Designing a minibinder against a Hydatigena taeniaeformis fibronectin type-III domain

The surface covered by the binder is an exposed β-strand edge and the sheet face beside it, where hydrophobic side chains lie among lysines and glutamates. It belongs to a fibronectin type-III domain-containing protein from Hydatigena taeniaeformis, and the sequence shown may be a single domain of that protein.

Target sequence: MAKADDFESYFSITPLNGGQIEVYWKPEHLTGHNVKEVKVVAVPQSRQGSIKIVFEEVSSGTIILQQLLPDTPYKVSVKGLRDDEEVFSFEQQVQTLPSIFMHDFGNNSAVAA

Starting binder, 92 residues: ERDYVEFIFKRNENGGYTVIARVYIEDEDLIIEERFSKERVEEIAREEKEKGRSLLKALLYILILSLKDEYPRIARRLLEALEEIEEEEEEQ

In silico complex, binder last:
Amino acid sequence: MAKADDFESYFSITPLNGGQIEVYWKPEHLTGHNVKEVKVVAVPQSRQGSIKIVFEEVSSGTIILQQLLPDTPYKVSVKGLRDDEEVFSFEQQVQTLPSIFMHDFGNNSAVAA
Amino acid sequence: ERDYVEFIFKRNENGGYTVIARVYIEDEDLIIEERFSKERVEEIAREEKEKGRSLLKALLYILILSLKDEYPRIARRLLEALEEIEEEEEEQ
């Protein structure tokens, strides 16, 4: 069985609530393939909503997409990168949970860290 | 309706930075985030210190370059916004 052929199986993409989707992986599954960085793009399949693009080092093991629209299908694209070269790419459609699962975004100030 | 660009810098608890660019043009709304580890930030800071350049602007430039292949119009707009900020700083 070729262990390098099914990168999608190394990821778990889960709606956490009405505003968040978690992209999770175990770094050890990817470092053996020279993946250094994970790029996630989430495109809302609605007329509203922001396209979210997040880059994260493979060692982190997670990207949490935030401030998404509730009850909304998103096309979530995941890419593994080695420096500037794409090692793999796949897409999944993931729907956020209804708004009743939304929690308070009171910490929306990105400047006050 | 006017386009909108916002740059946000957050110091991470573990010593790195998170750089966020939000851009809204022609009804497209994108939020781009890149996380820089402490080690990567320190490396970039050393290089920019030799040139007398801003660390935060360098991090932003790296984020913008990551967009140039898939989102060239967005990357160009973000570069224009960065240049506008630099012009305003010089005029003060």

The binder's third strand pairs with the backbone of target Ile51, Ile53 and Phe55, while its second helix reaches target Lys39, Phe55 and Lys79. All structures here are predicted, and the binding outcomes are computed from them rather than measured. Each round mutates the binder, building on the best design so far and being compared with it.

1. Isoleucine in place of Phe9 and aspartate in place of Glu34 leave computed binding about the same. Position 9 has no lasting contact with the target in either form. At 34, on the pairing strand, both acids rest against target Phe55 and sit near the like charge of target Glu37. Neither mutation is kept.

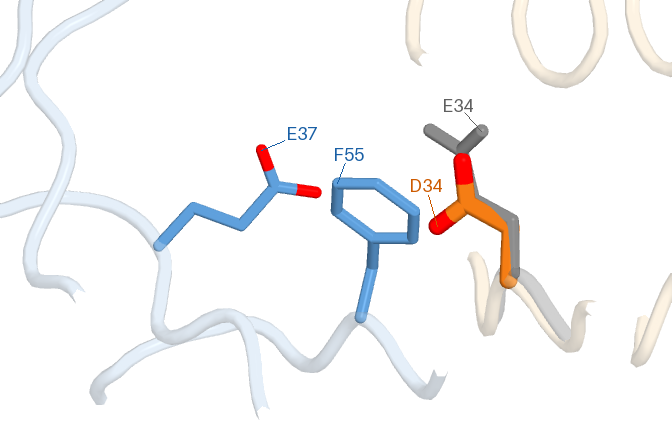
Aspartate in place of Glu34 near target Glu37 and Phe55, with the old side chain gray, the new one orange and target residues blue. Dashes in these pictures mark polar contacts in a single prediction; the text follows the consensus of the predictions, so the two can differ.

2. With aspartate in place of Glu70, the design ranks about level. The shorter acid on the second helix still forms salt bridges with target Lys39 and Lys79, so either length seems to serve. The starting design stays.

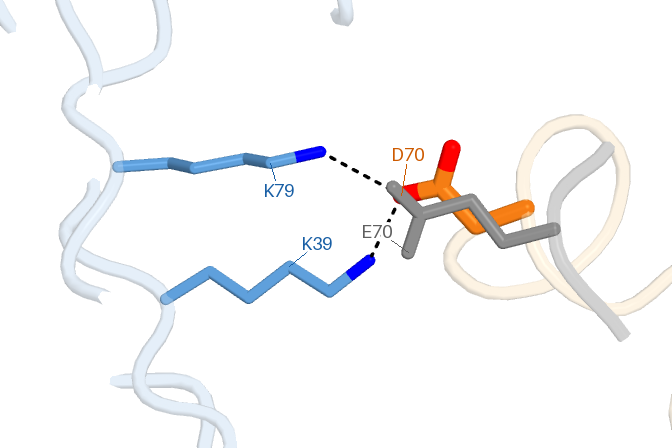
Aspartate in place of Glu70, with target Lys39 and Lys79.

3. Arginine in place of Glu34 and alanine in place of Arg35 send computed binding far down. The variant cannot be placed reliably on the target, so its contacts are unknown. Alanine cannot reproduce Arg35's salt bridge to target Glu56, but either mutation could be responsible.

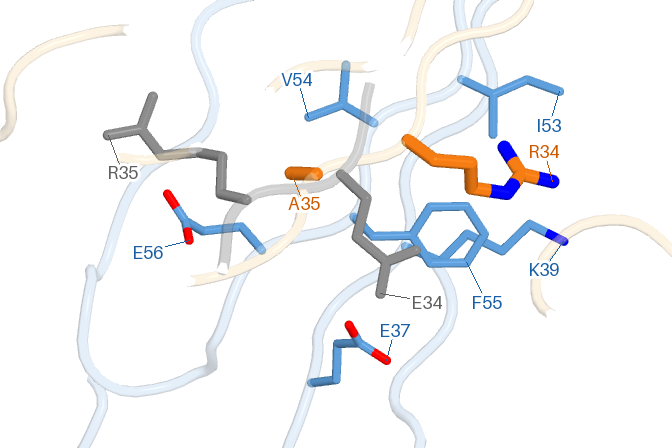
Arginine in place of Glu34 and alanine in place of Arg35, overlaid on the earlier pose near target Glu37, Phe55 and Glu56.

4. The design with leucine in place of Arg22 and methionine in place of Arg40 ranks far worse. Arg22, on the second strand, hydrogen-bonds to target Ser50, while Arg40, on the first helix, only grazes target Glu37. Losing that bond or the positive charges may matter, but no dependable complex emerges to show it.

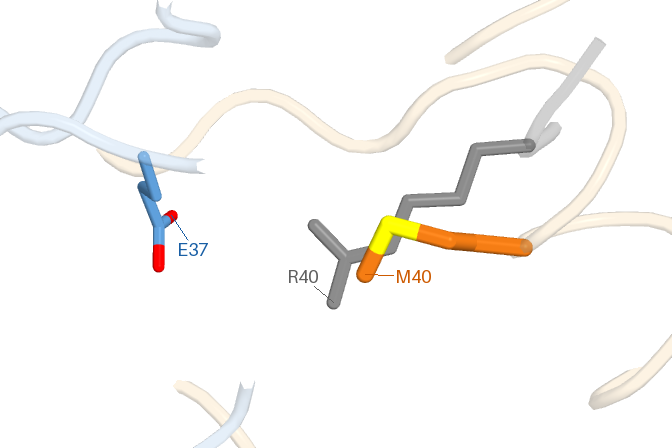
Methionine in place of Arg40, with target Glu37.

5. Alanine in place of Glu34 and lysine in place of Leu65 make binding more likely, by the model. Alanine still touches target Phe55 but brings no negative charge near target Glu37. Position 65 has no consistent contact either way, though neighbouring Ser66 gains a backbone hydrogen bond to target Lys39. Reduced repulsion is a plausible reason, although the mutations are not tested separately. Both carry forward.

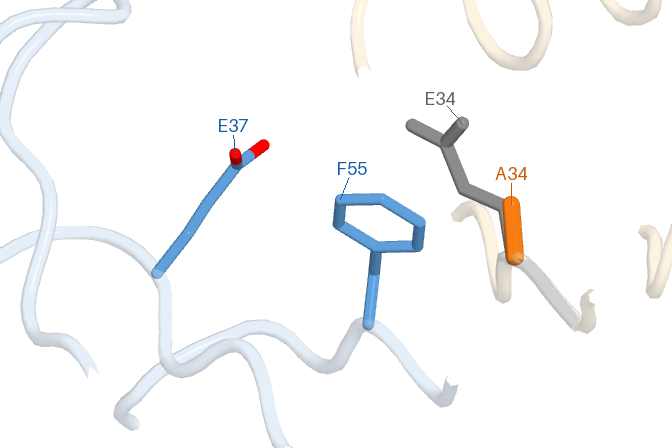
Alanine in place of Glu34, with target Glu37 and Phe55.

6. With glutamate in place of Ser37 and tryptophan in place of Glu70, computed binding goes down. Loop residue 37 gives up its hydrogen bonds to target Glu57 and lands near the like charge of target Glu56. Tryptophan rests on target Val41 but cannot form the salt bridges to the target lysines. The binder also shifts, and its Glu33 takes over from Asp29 in pairing with target Ile51.

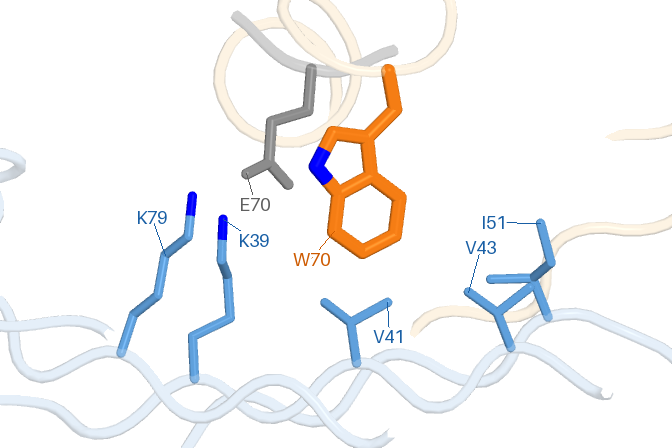
Tryptophan in place of Glu70, with target Lys39, Val41 and Lys79.

7. Threonine in place of Arg40 and lysine in place of Glu70 make the design far less likely to bind, by the model. No trustworthy pose is found. A positive charge at 70 would probably repel target Lys39 and Lys79, though the loss of Arg40, which skims target Glu37 and Glu57, may also count.

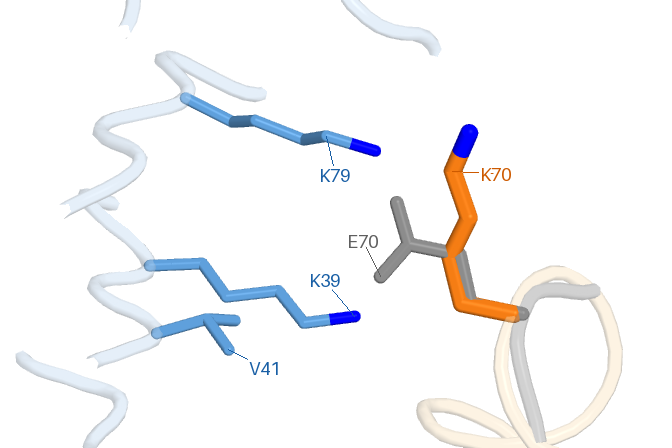
Lysine in place of Glu70, overlaid on the earlier pose near target Lys39, Val41 and Lys79.

8. Given threonine in place of Arg35 and glutamine in place of Glu70, the binder ranks far worse. Its position on the target is uncertain. Glutamine keeps glutamate's size without the charge that pairs with the target lysines, and threonine may fit less well against target Glu56. This round cannot separate the two effects.

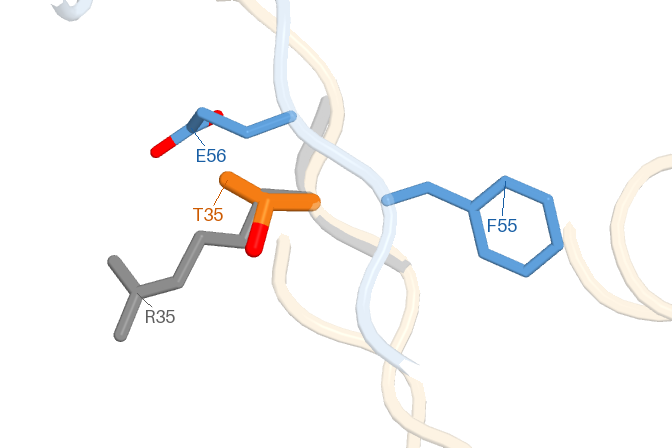
Threonine in place of Arg35, overlaid on the earlier pose near target Phe55 and Glu56.

9. Glycine in place of Ser66 and aspartate in place of Glu70 send computed binding sharply up. Glycine keeps the backbone hydrogen bond to target Lys39 but no longer touches target Phe55, which binder Ile32 now reaches. Asp70 keeps both salt bridges. Since aspartate alone makes little difference in round 2, glycine or the combination probably explains the gain, perhaps by leaving room around target Phe55. This becomes the best design so far.

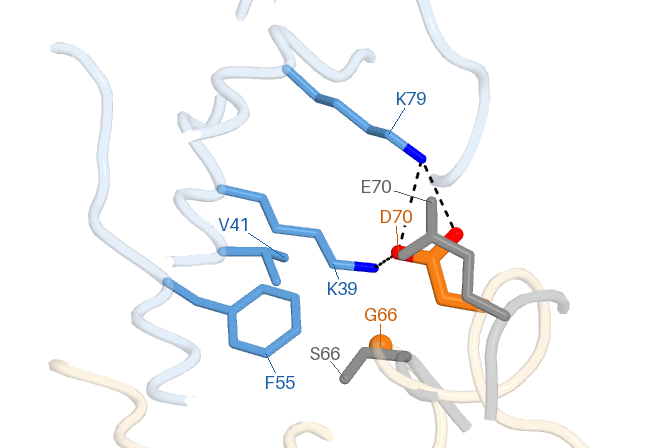
Glycine in place of Ser66 and aspartate in place of Glu70, with target Lys39, Val41, Phe55 and Lys79.

10. With leucine in place of Phe36 and glutamine in place of Gly66, the design ranks worse. Either residue at 36 only brushes target Glu57. Glutamine adds contacts with target Lys39 and Phe55, but the binder loses those of Asp70 with target Lys39, Ile32 with target Phe55 and Tyr71 with target Ile53. The larger side chain seems to displace its neighbours.

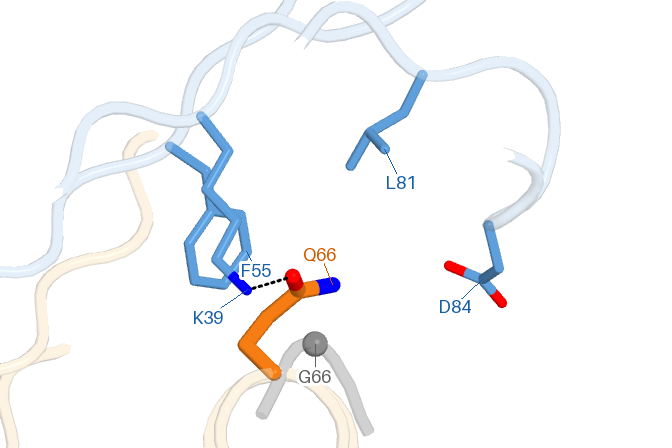
Glutamine in place of Gly66, with target Lys39, Phe55, Leu81 and Asp84.

11. Alanine in place of Ser37 brings computed binding steeply down. The hydrogen bonds to target Glu57 vanish and the binder slides, with Ala37 pairing with target Phe55 and binder Glu33 with target Ile51. Only a hydroxyl is removed, which suggests that it helps hold the strands in register.

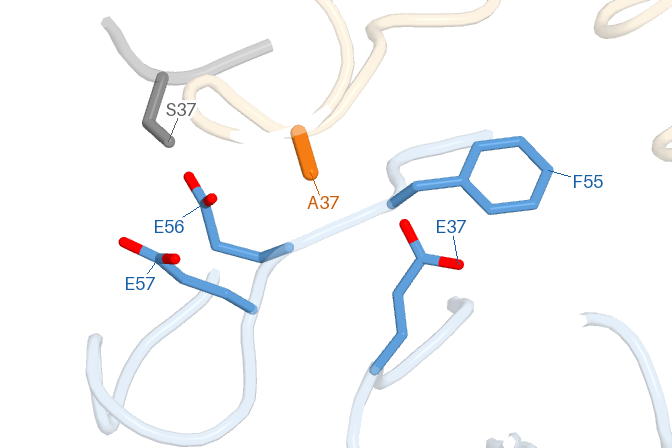
Alanine in place of Ser37, with the old binder overlaid on the new pose near target Glu37, Phe55, Glu56 and Glu57.

12. Asparagine in place of Arg35 ranks better. It keeps the backbone pairing with target Phe55, trades the salt bridge to target Glu56 for a hydrogen bond, and adds another to the backbone of target Phe55. A short amide apparently suits this strand edge better than a long, flexible cation. The mutation is kept.

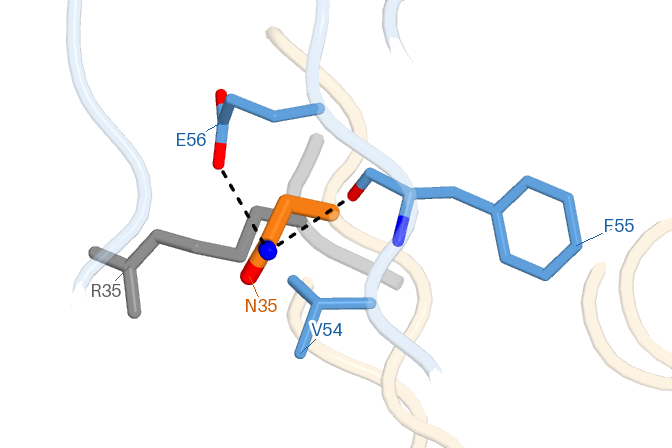
Asparagine in place of Arg35, with target Val54, Phe55 and Glu56.

13. Aspartate in place of Glu33 and histidine in place of Gly66 make binding much less likely, by the model. Residue 33 now pairs with target Ile51 and Ile53 instead of Ile53 and Phe55, and forms a salt bridge with target Lys52. Binder Asn35 and Ser37 lose hydrogen bonds, while histidine presses on target Lys39 and Phe55. Either the new charge pair or the added bulk could drive this slip in register.

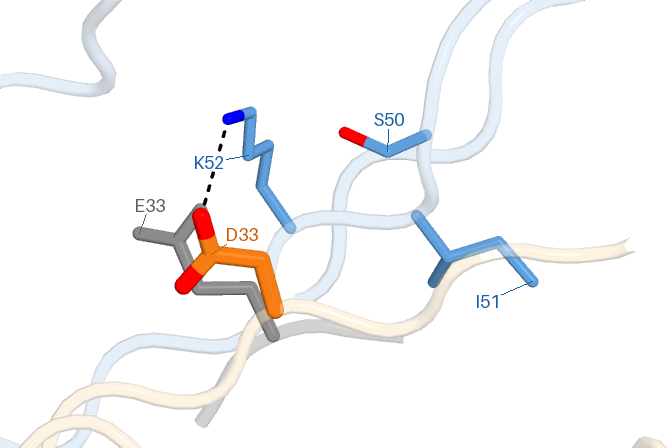
Aspartate in place of Glu33, with the old binder overlaid on the new pose near target Ser50, Ile51 and Lys52.

14. Threonine in place of Asp29 leaves the ranking essentially unchanged. The hydrogen bond to target Ser50 disappears, but packing there and backbone pairing with target Ile51 persist, so that bond looks dispensable. Asp29 stays.

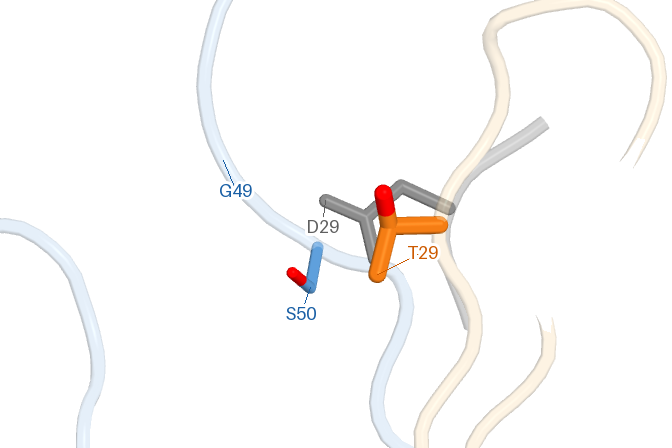
Threonine in place of Asp29, with target Gly49 and Ser50.

15. With valine in place of Ile31 and tryptophan in place of Leu67, computed binding falls. Valine keeps the strand pairing but no longer reaches target Ser50. Tryptophan settles on target Ile53, which binder Tyr71 leaves, and a salt bridge from binder Lys65 to target Asp84 is lost. The large ring may be crowding the helix face.

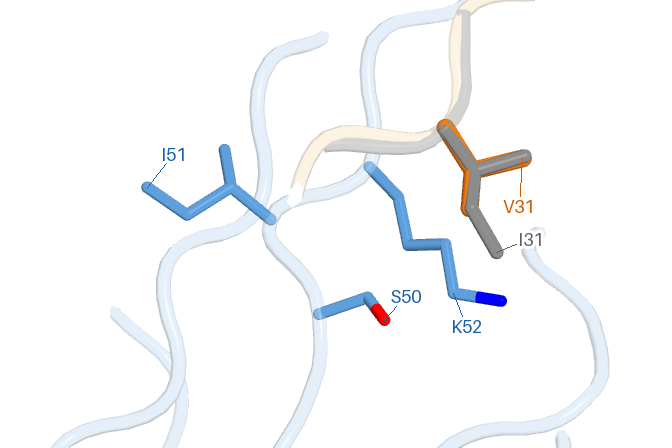
Valine in place of Ile31, with target Ser50, Ile51 and Lys52.

16. Tyrosine in place of Leu30 and lysine in place of Ala34 raise computed binding. Tyrosine lies against target Ile51, which leucine scarcely reaches. Lysine keeps contact with target Phe55 and forms a salt bridge with target Glu37. Binder Leu67 and Tyr71 also gain packing, against target Phe55 and Val41 respectively. Both mutations plausibly contribute, and both are kept.

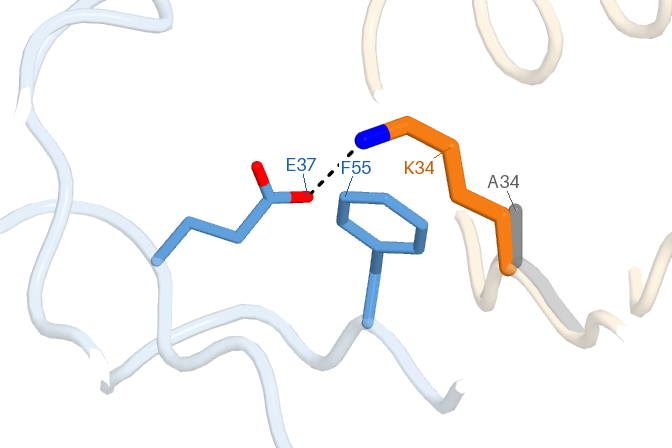
Lysine in place of Ala34, with target Glu37 and Phe55.

17. Valine in place of Ile31 and isoleucine in place of Glu33 leave the design about as likely to bind, by the model. Both preserve the backbone pairing, and residue 33 still touches target Val54. Valine again loses target Ser50, and binder Asn35 loses its extra bond to target Phe55. Tolerance of valine here points toward tryptophan as the trouble in round 15. Neither mutation is adopted.

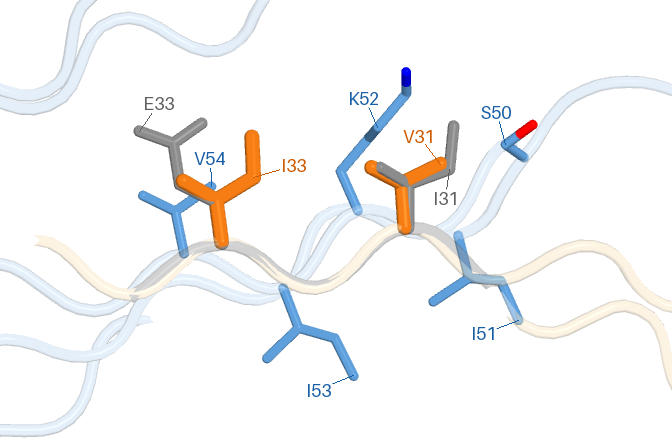
Valine in place of Ile31 and isoleucine in place of Glu33, with target Ser50 through Val54.

18. With asparagine in place of Tyr30 and glutamate in place of Lys65, the binder ranks worse. Asparagine hardly meets target Ile51, residue 65 loses its faint contact with target Asp84, and binder Gly66 loses its hydrogen bond to target Lys39. Poorer packing or an acid near target Asp84 could explain the drop.

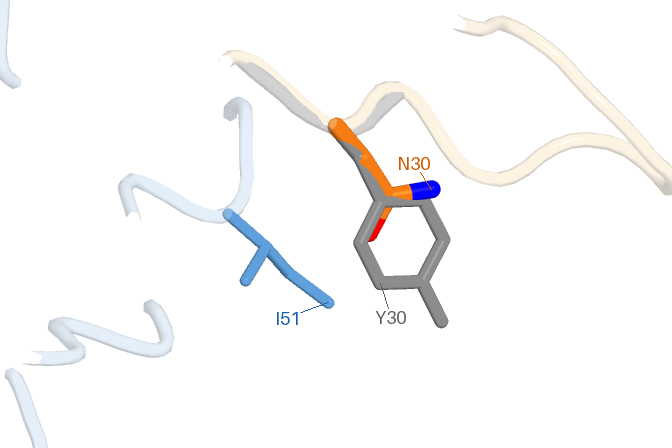
Asparagine in place of Tyr30, with target Ile51.

The best design overall comes from round 16. It carries Tyr30, Lys34, Asn35, Lys65, Gly66 and Asp70, ranks far better than the start, and has a confidently predicted interface.

Final binder: ERDYVEFIFKRNENGGYTVIARVYIEDEDYIIEKNFSKERVEEIAREEKEKGRSLLKALLYILIKGLKDDYPRIARRLLEALEEIEEEEEEQ

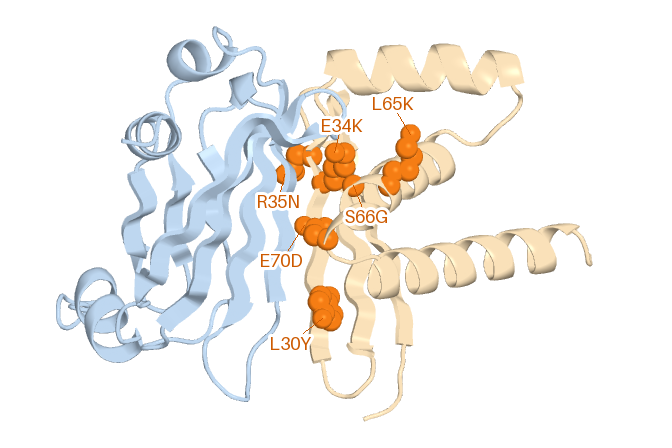
The final complex, with the target pale blue, the binder pale orange and side chains that differ from the start as orange spheres.

The predictions favor a binder strand whose residues 29, 31, 33 and 35 pair with the backbone of target Ile51, Ile53 and Phe55. Side chains at 29, 31 and 33 have some freedom provided the register holds. At the other end, small polar groups are preferred: asparagine at 35 for target Phe55 and Glu56, and serine at 37 for target Glu57. These two have the clearest support, from single mutations.

Across the sheet face, the favored design covers target Val41, Ile51, Ile53 and Phe55 with its Tyr30, Ile32, Leu67 and Tyr71, and has glycine at 66. It sets a positive charge at 34 opposite target Glu37 and an acid at 70 opposite target Lys39 and Lys79. The predictions argue against removing the hydroxyl at 37 and, less firmly because those mutations come in pairs, against an acid at 34, bulk at 66, tryptophan at 67, or losing the negative charge at 70.